# Side-chain swaps in a minibinder against a rubrerythrin domain protein

The target was the rubrerythrin diiron-binding domain-containing protein from Eubacteriales.

Target sequence: MDNKKGLVITNRDRVLRAWQNSTELVRDYQAYAHEIDDKELASLFAQYAEDEAFHASKLLELLL

Starting binder sequence: SEAVEAARKALERYERLARIQLEQYEKVLRKLKRKAEEAGGEEKEEAEDFLRAFQRAMREMERGDQELVRENRRRLRREEREAAAAQ

Modelled complex:
């Protein structure tokens, strides 16, 4: 882990940012899956939401 | 109607997500606070800095969750009014 103080983005910062981004994507994908009337496209976003929720969960666990 | 049902399901999903997220946030927050309390010297300063960064991120995510819930409540009310007017 790169731990230079004060002037460097750390690996923990990268994980935190990725967690935020993944969590926002879960919400977006769930909304798309709900609102889209094309069944195949809605199903794809529902699957993507599940994948991204898994990513978000693992990222959050790395902060422990 | 189909639109009302879709709006209701969306609201329920986002309310449940917000509750689950809060539980996870609290678990991580407790661990980070304990780490900062137990650390000393430079390690303590780093732990406290990260705790503050997590708290900021957590508040932003909570604000986003709340806004999404409010938006879906408004959408549900709108769909209910439109369905009633169509009768």
């Amino acid at each position: 882990m790169d731990n230079k103080k004060g002037l460097v983005i750390t690996n923990r910062d990268r994980v935190l940012r990725a967690w935020q981004n993944s969590t926002e994507l879960v919400r977006d994908y769930q909304a798309y899956a709900h609102e889209i009337d094309d069944k195949e496209l809605a199903s794809l976003f529902a699957q993507y939401a599940e994948d991204e929720a898994f990513h978000a969960s693992k990222l959050l666990e790395l902060l422990l | 109607s189909e639109a009302v049902e879709a709006a209701r399901k969306a609201l329920e999903r986002y309310e449940r997500l917000a509750r689950i997220q809060l539980e996870q946030y609290e678990k991580v927050l407790r661990k980070l606070k304990r780490k900062a309390e137990e650390a000393g010297g430079e390690e303590k300063e780093e732990a406290e800095d990260f705790l503050r960064a997590f708290q900021r991120a957590m508040r932003e995510m909570e604000r986003g969750d709340q806004e999404l819930v409010r938006e879906n409540r408004r959408r549900l009310r709108r769909e209910e009014r439109e369905a009633a007017a169509a009768q």

Every structure and effect described here was predicted by computation rather than measured.

1. The predicted outcome of F50R/A57E, in the binder's second helix, was a loss of binding relative to the starting design. Both swaps replaced nonpolar side chains with charged ones, but neither binder could be placed reliably on the target, so contacts could not explain the loss. The start remained the parent sequence, the best design so far.

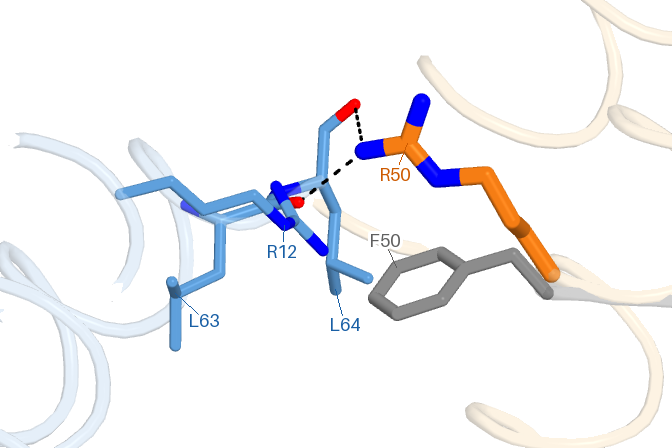
F50R, with the old binder laid onto the new pose, showing the old side chain in gray, the new one in orange and target R12, L63 and L64 in blue. These views use one predicted model apiece and draw its polar contacts as dashes; the discussion ignores those that don't recur across predictions.

2. The candidate with A53W/D65A was predicted to underperform the parent sequence. It added a bulky ring to helix 2 and removed a negative charge. Its position on the target was again uncertain, leaving the cause open, and both swaps were dropped.

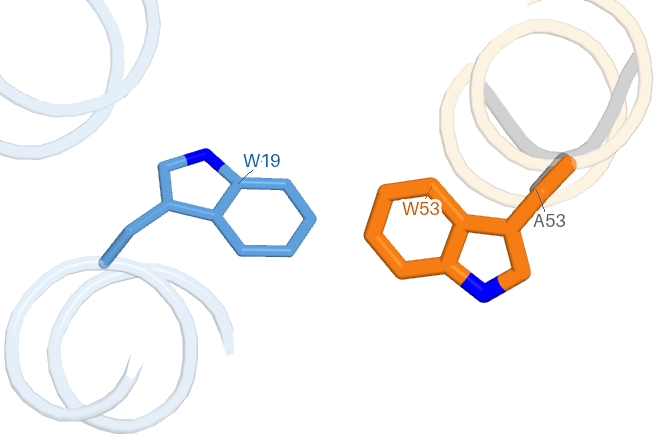
A53W near target W19, with the old binder laid onto the new pose.

3. F50Y/R75N was expected to weaken the complex. These helix 2 swaps added a hydroxyl to an aromatic ring and replaced a long cation with a short amide. No dependable binding geometry emerged to explain the result, and the parent sequence stood.

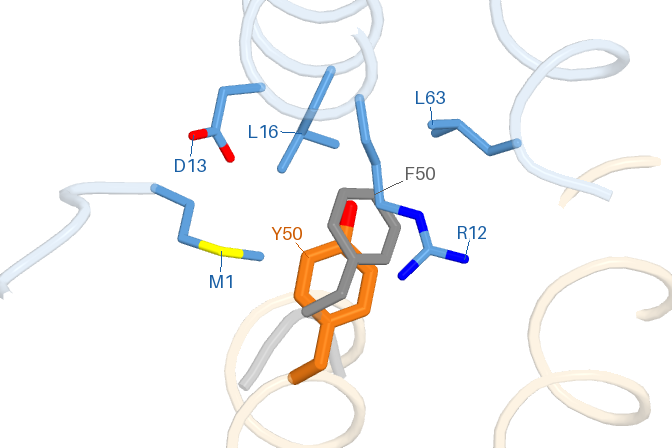
F50Y with target R12, D13, L16 and L63.

4. With R13K/K31H in helix 1, the binder outperformed the parent sequence in the prediction. It now adopted a defined pose, in which binder K13 formed a salt bridge with target E50 and binder H31 rested against target L64. A largely neutral ring may have suited that leucine better than a charged lysine did, although neither swap was tested alone. Both were carried forward.

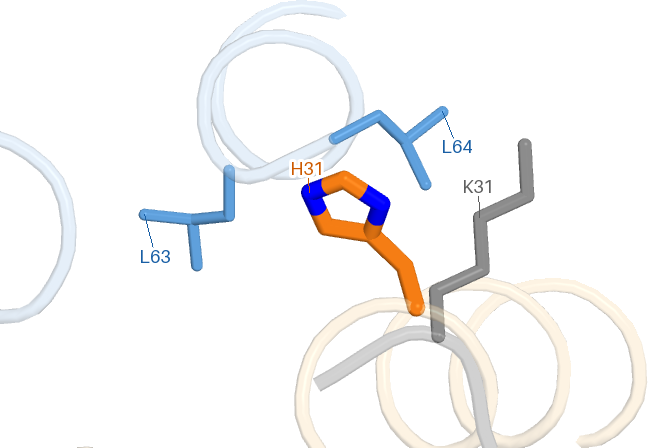
K31H beside target L63 and L64.

5. The computed outcome of E45Q/R75M, in helix 2, was no real change in binding. Binder position 45 made no lasting contact in either form. Binder M75 still lay against target H34 but lacked the arginine's hydrogen bond to it, suggesting that this bond contributed little. Neither swap was kept.

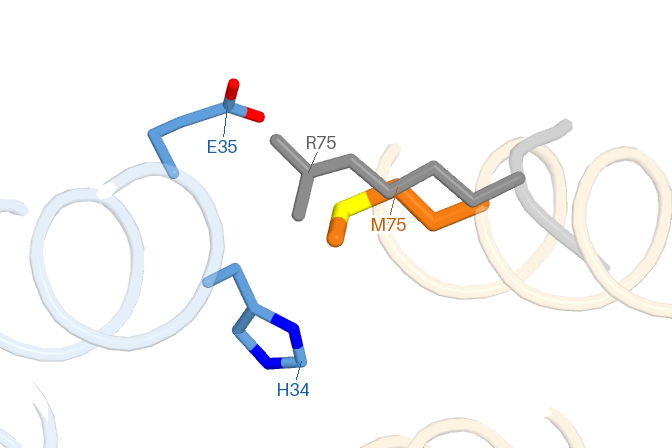
R75M with target H34 and E35.

6. The candidate with E42K matched the parent sequence in predicted binding. Neither side chain at this helix 2 position engaged the target consistently, which probably explained why reversing the charge mattered so little. The swap was set aside.

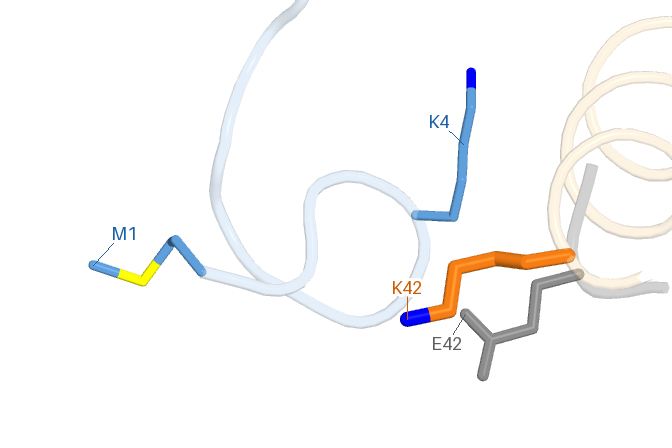
E42K with target M1 and K4.

7. K27V/H31L was expected to weaken the complex greatly. In the parent sequence, both helix 1 residues had leaned on target L64, whereas the candidate had no reliable placement at all. Greater hydrophobicity was apparently not enough beside this leucine, and side-chain shape or reach may have mattered more. The pair was rejected, with neither swap singled out as the cause.

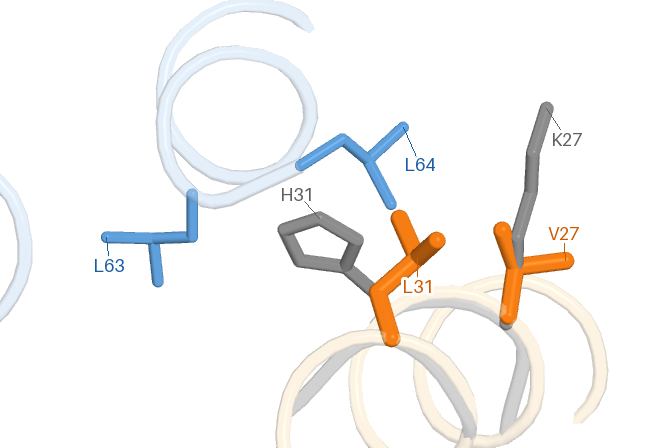
H31L and K27V near target L63 and L64, with the candidate laid onto the earlier design's pose.

8. With Y14S alone, the binder was predicted to outperform the parent sequence by a wide margin. The helix 1 tyrosine had pressed against target Q30 and hydrogen-bonded to its backbone, while serine only grazed that residue. However, binder L17 now met target V26, and binder Q21 gained both packing and a hydrogen bond with target T23, although binder A57 lost touch with target W19. The large ring had probably kept helix 1 from settling closely. Y14S joined the parent sequence.

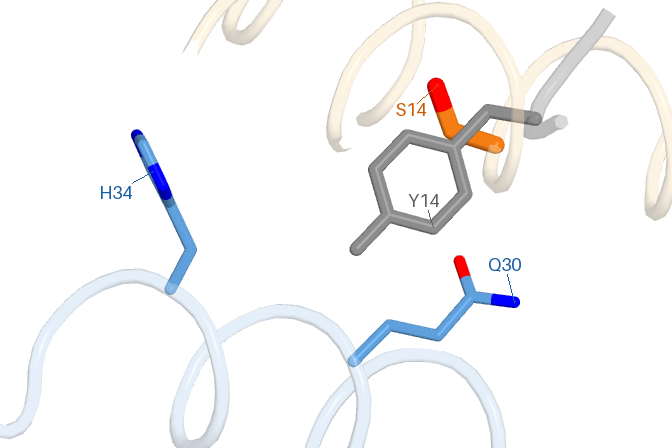
Y14S with target Q30 and H34.

9. The modelled outcome of L17I was a loss of binding. Isoleucine kept the contact with target V26 and added target Q30, while binder K13 engaged target A46 and E50. Yet binder Q21 lost its hold on target T23, and binder F50 parted from target L16. Branching close to the backbone may have nudged helix 1 out of its better fit, and leucine was retained.

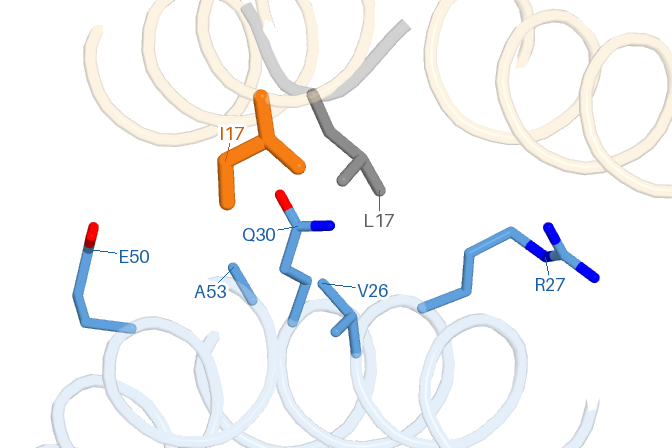
L17I among target V26, R27, Q30, E50 and A53.

10. The candidate with F50R/L68I was predicted to fall far short of the parent sequence. Binder F50 had nestled against target R12, L16 and L63, but arginine found no stable partner there. Binder I68 kept the contact with target R27 and added Q30. The pose shifted, and helix 1 lost contacts with target T23, H34 and S57. A positive charge beside two leucines and an arginine was a plausible cause, though not an isolated one. Both swaps were discarded.

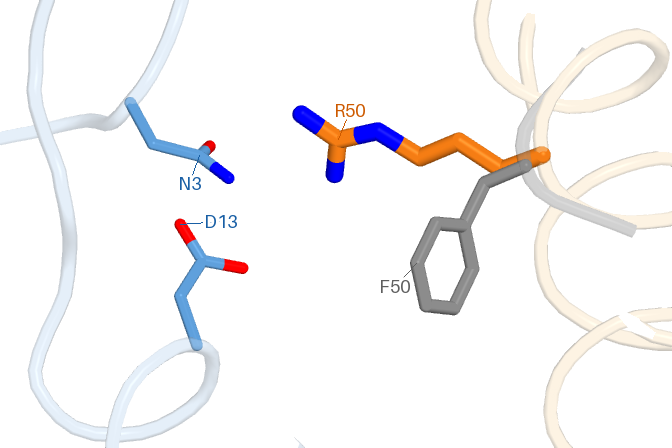
F50R with target N3 and D13, the old binder laid onto the new pose.

11. K35E/D49R was expected to strengthen the complex. Neither original residue had a steady partner on the target. After the two charge reversals, binder E35 in helix 1 formed a salt bridge with target R12, and binder R49 in helix 2 formed one with target D13. Complementing these adjacent, opposite charges probably accounted for the gain, and the swaps were carried forward together.

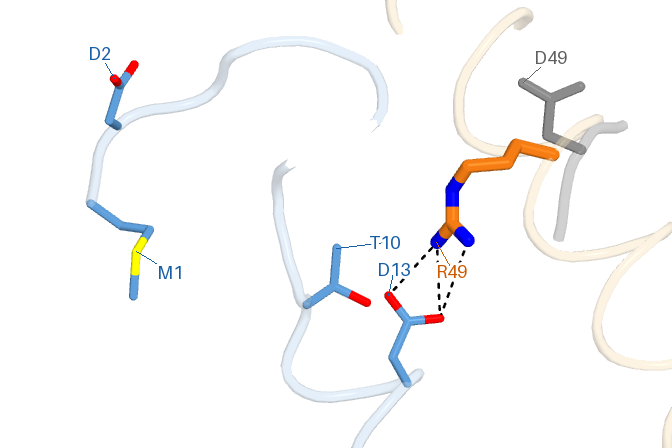
D49R with target M1, D2, T10 and D13.

12. With Y25F in helix 1, the binder performed like the parent sequence in the prediction. Either ring lay against target W19 and L60, so the tyrosine hydroxyl appeared dispensable on this nonpolar surface. The parent sequence was unchanged.

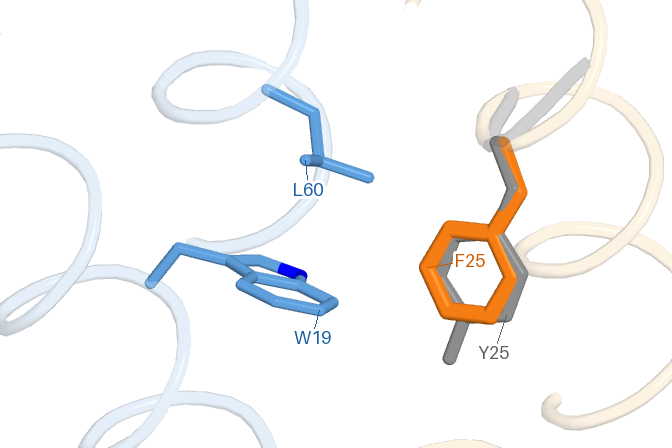
Y25F beside target W19 and L60.

13. The predicted outcome of G64Y, in helix 2, was weaker binding. Glycine had only brushed target R27, whereas tyrosine packed against both R27 and E24. Binder K13 and F54 also gained contacts, but binder A10, R16 and L17 lost theirs with target H34, E50 and V26, respectively. The added bulk may have disturbed the seating of helix 1, and the swap was dropped.

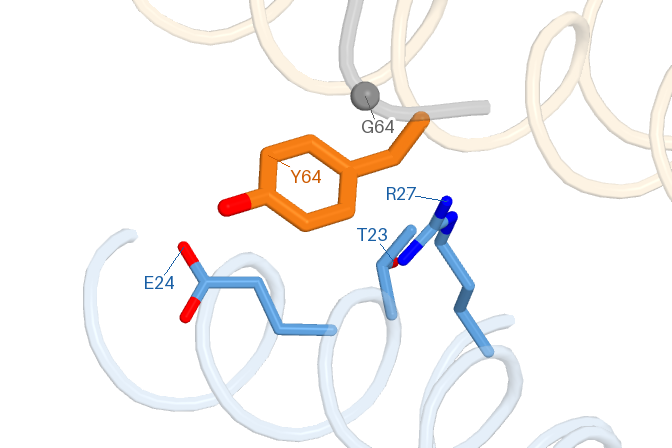
G64Y with target T23, E24 and R27.

14. The candidate with Y25A/L68Y was predicted to outbind the parent sequence. Binder A25 still touched target W19 but no longer reached L60. Binder Y68 preserved the packing against target R27 and extended to Q30, with which it also formed a hydrogen bond, something a leucine side chain cannot do. Elsewhere, binder L17, F54 and E60 gained contacts with target R27, W19 and Q20, respectively, while binder R16, Q21 and Q24 lost polar interactions. The benefit could have come from either swap, and both were kept.

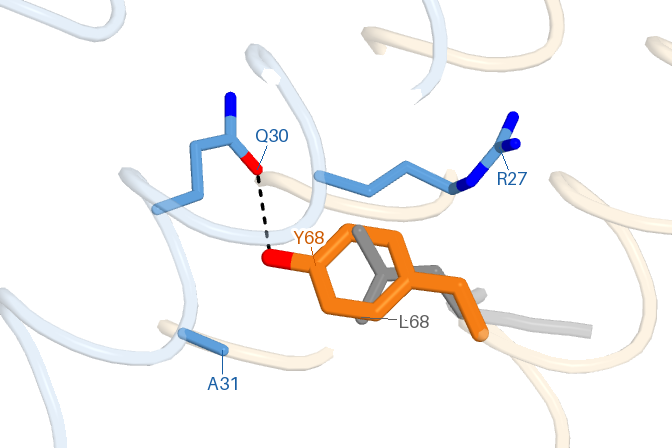
L68Y with target R27, Q30 and A31.

15. A6V/K27E, in helix 1, was expected to leave the strength of the complex about the same. Glancing contacts became fuller ones, between binder V6 and target H34 and between binder E27 and target L64. Extra packing at these two ends of the interface seemed to add little, and neither swap was adopted.

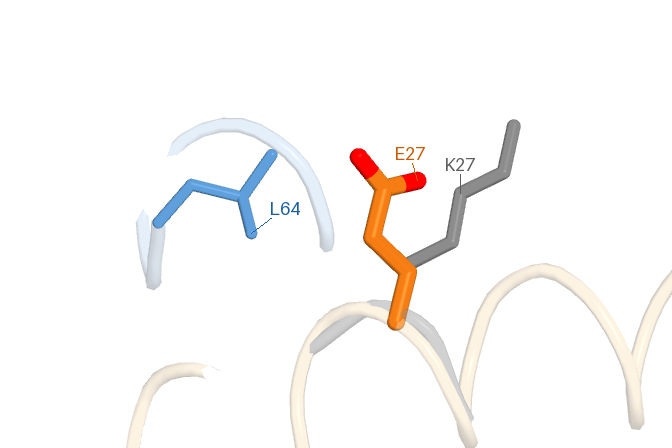
K27E beside target L64.

16. With F54I/D65A in helix 2, predicted binding fell far below that of the parent sequence. Binder F54 had spanned target L16, W19, L60 and L63, but isoleucine reached only the first two. Binder A65 could not replace the aspartate's salt bridge with target R27. The binder shifted, forming other salt bridges but losing helix 1 packing against target V26, R27 and H34. Either swap may have removed an anchor, and both were rejected.

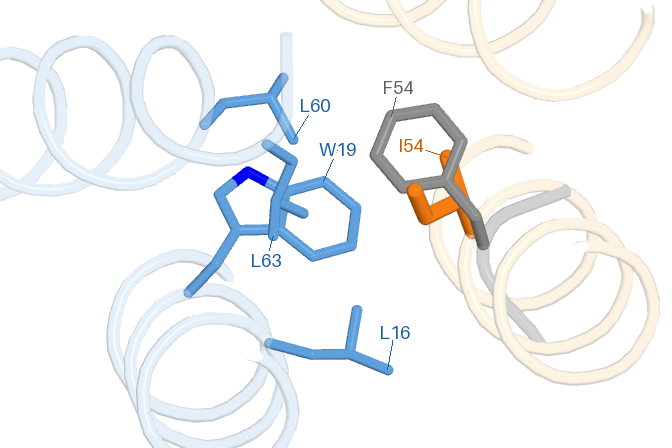
F54I among target L16, W19, L60 and L63, with the old binder laid onto the new pose.

17. The computed outcome of G64E/R75N, in helix 2, was no appreciable change in binding. Binder E64 lay against target R27, while binder N75 gave up the contact with target H34 and binder E60 lost its hydrogen bond to target Q20. These changes may have been minor or may have cancelled out. The parent sequence stood.

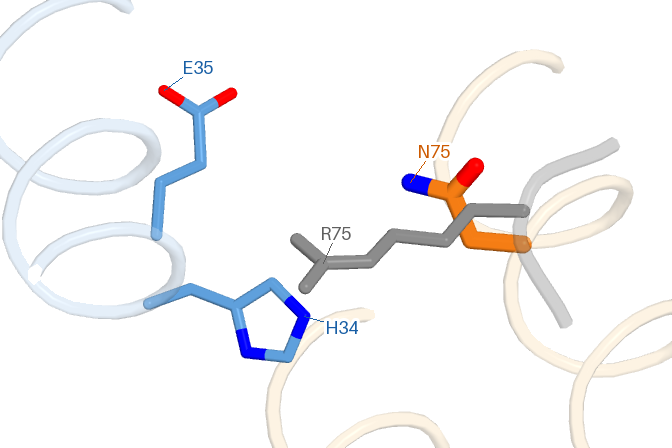
R75N with target H34 and E35.

18. The candidate with A6S/F54Y was predicted to match the parent sequence. Binder position 6 skimmed target H34 as before. Binder Y54 held on to target L16, L60 and L63, although its contact with W19 disappeared, as did the hydrogen bond from binder E60 to target Q20. An aromatic ring covering the three leucines may have been sufficient. Neither swap was carried forward.

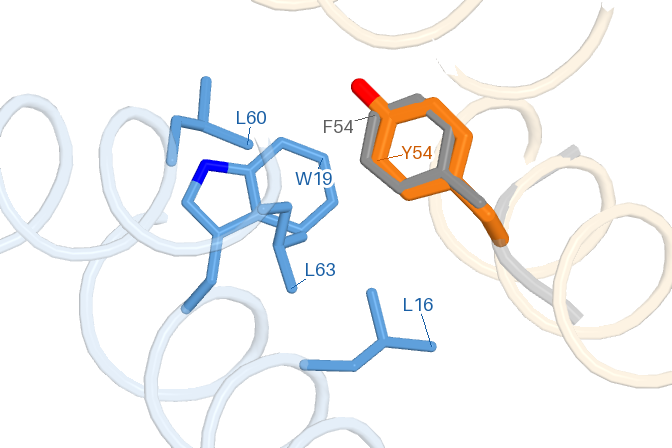
F54Y among target L16, W19, L60 and L63.

The best design overall was candidate 14, which carried R13K/Y14S/Y25A/K31H/K35E/D49R/L68Y. Its interface was modelled with confidence, and its predicted binding was far better than that of the start.

Final binder sequence: SEAVEAARKALEKSERLARIQLEQAEKVLRHLKREAEEAGGEEKEEAERFLRAFQRAMREMERGDQEYVRENRRRLRREEREAAAAQ

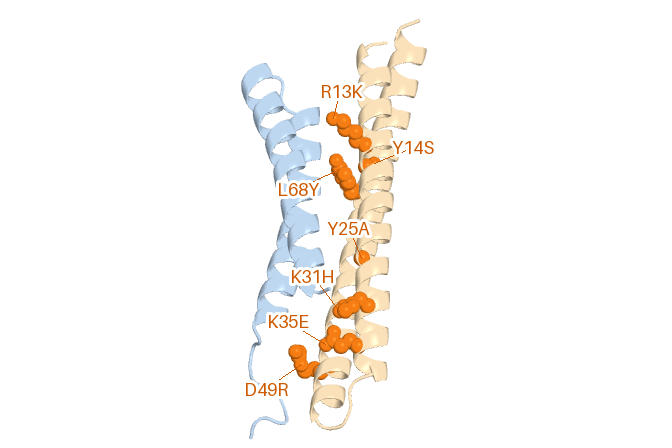
The whole final complex, with the target in pale blue, the binder in pale orange and side chains that differ from the start as orange spheres.

The predictions favored a binder that covered the target's nonpolar patch of L16, W19, L60, L63 and L64. Binder F50 and F54 supplied aromatic rings, supported by A25, V28, H31, A57 and M61. Around this patch, the favored designs offered complementary charges, with binder E35, R49 and D65 facing target R12, D13 and R27. Farther along, they placed binder Q21 against target T23, L17 against target V26 and R27, and Y68 against target R27 and Q30. A small serine at binder position 14 gave the only gain traceable to a single swap.

The predictions disfavored tyrosine at binder positions 14 and 64 and isoleucine at 17, even though each made more local contact than the preferred residue. Replacing binder F50 or D65, or introducing F54I or K27V/H31L, also accompanied predicted losses, though only paired swaps supplied that evidence. Binder positions 6, 42, 45 and 75 appeared tolerant. Overall, the favored side chains suited their own part of the target while letting both binder helices stay seated.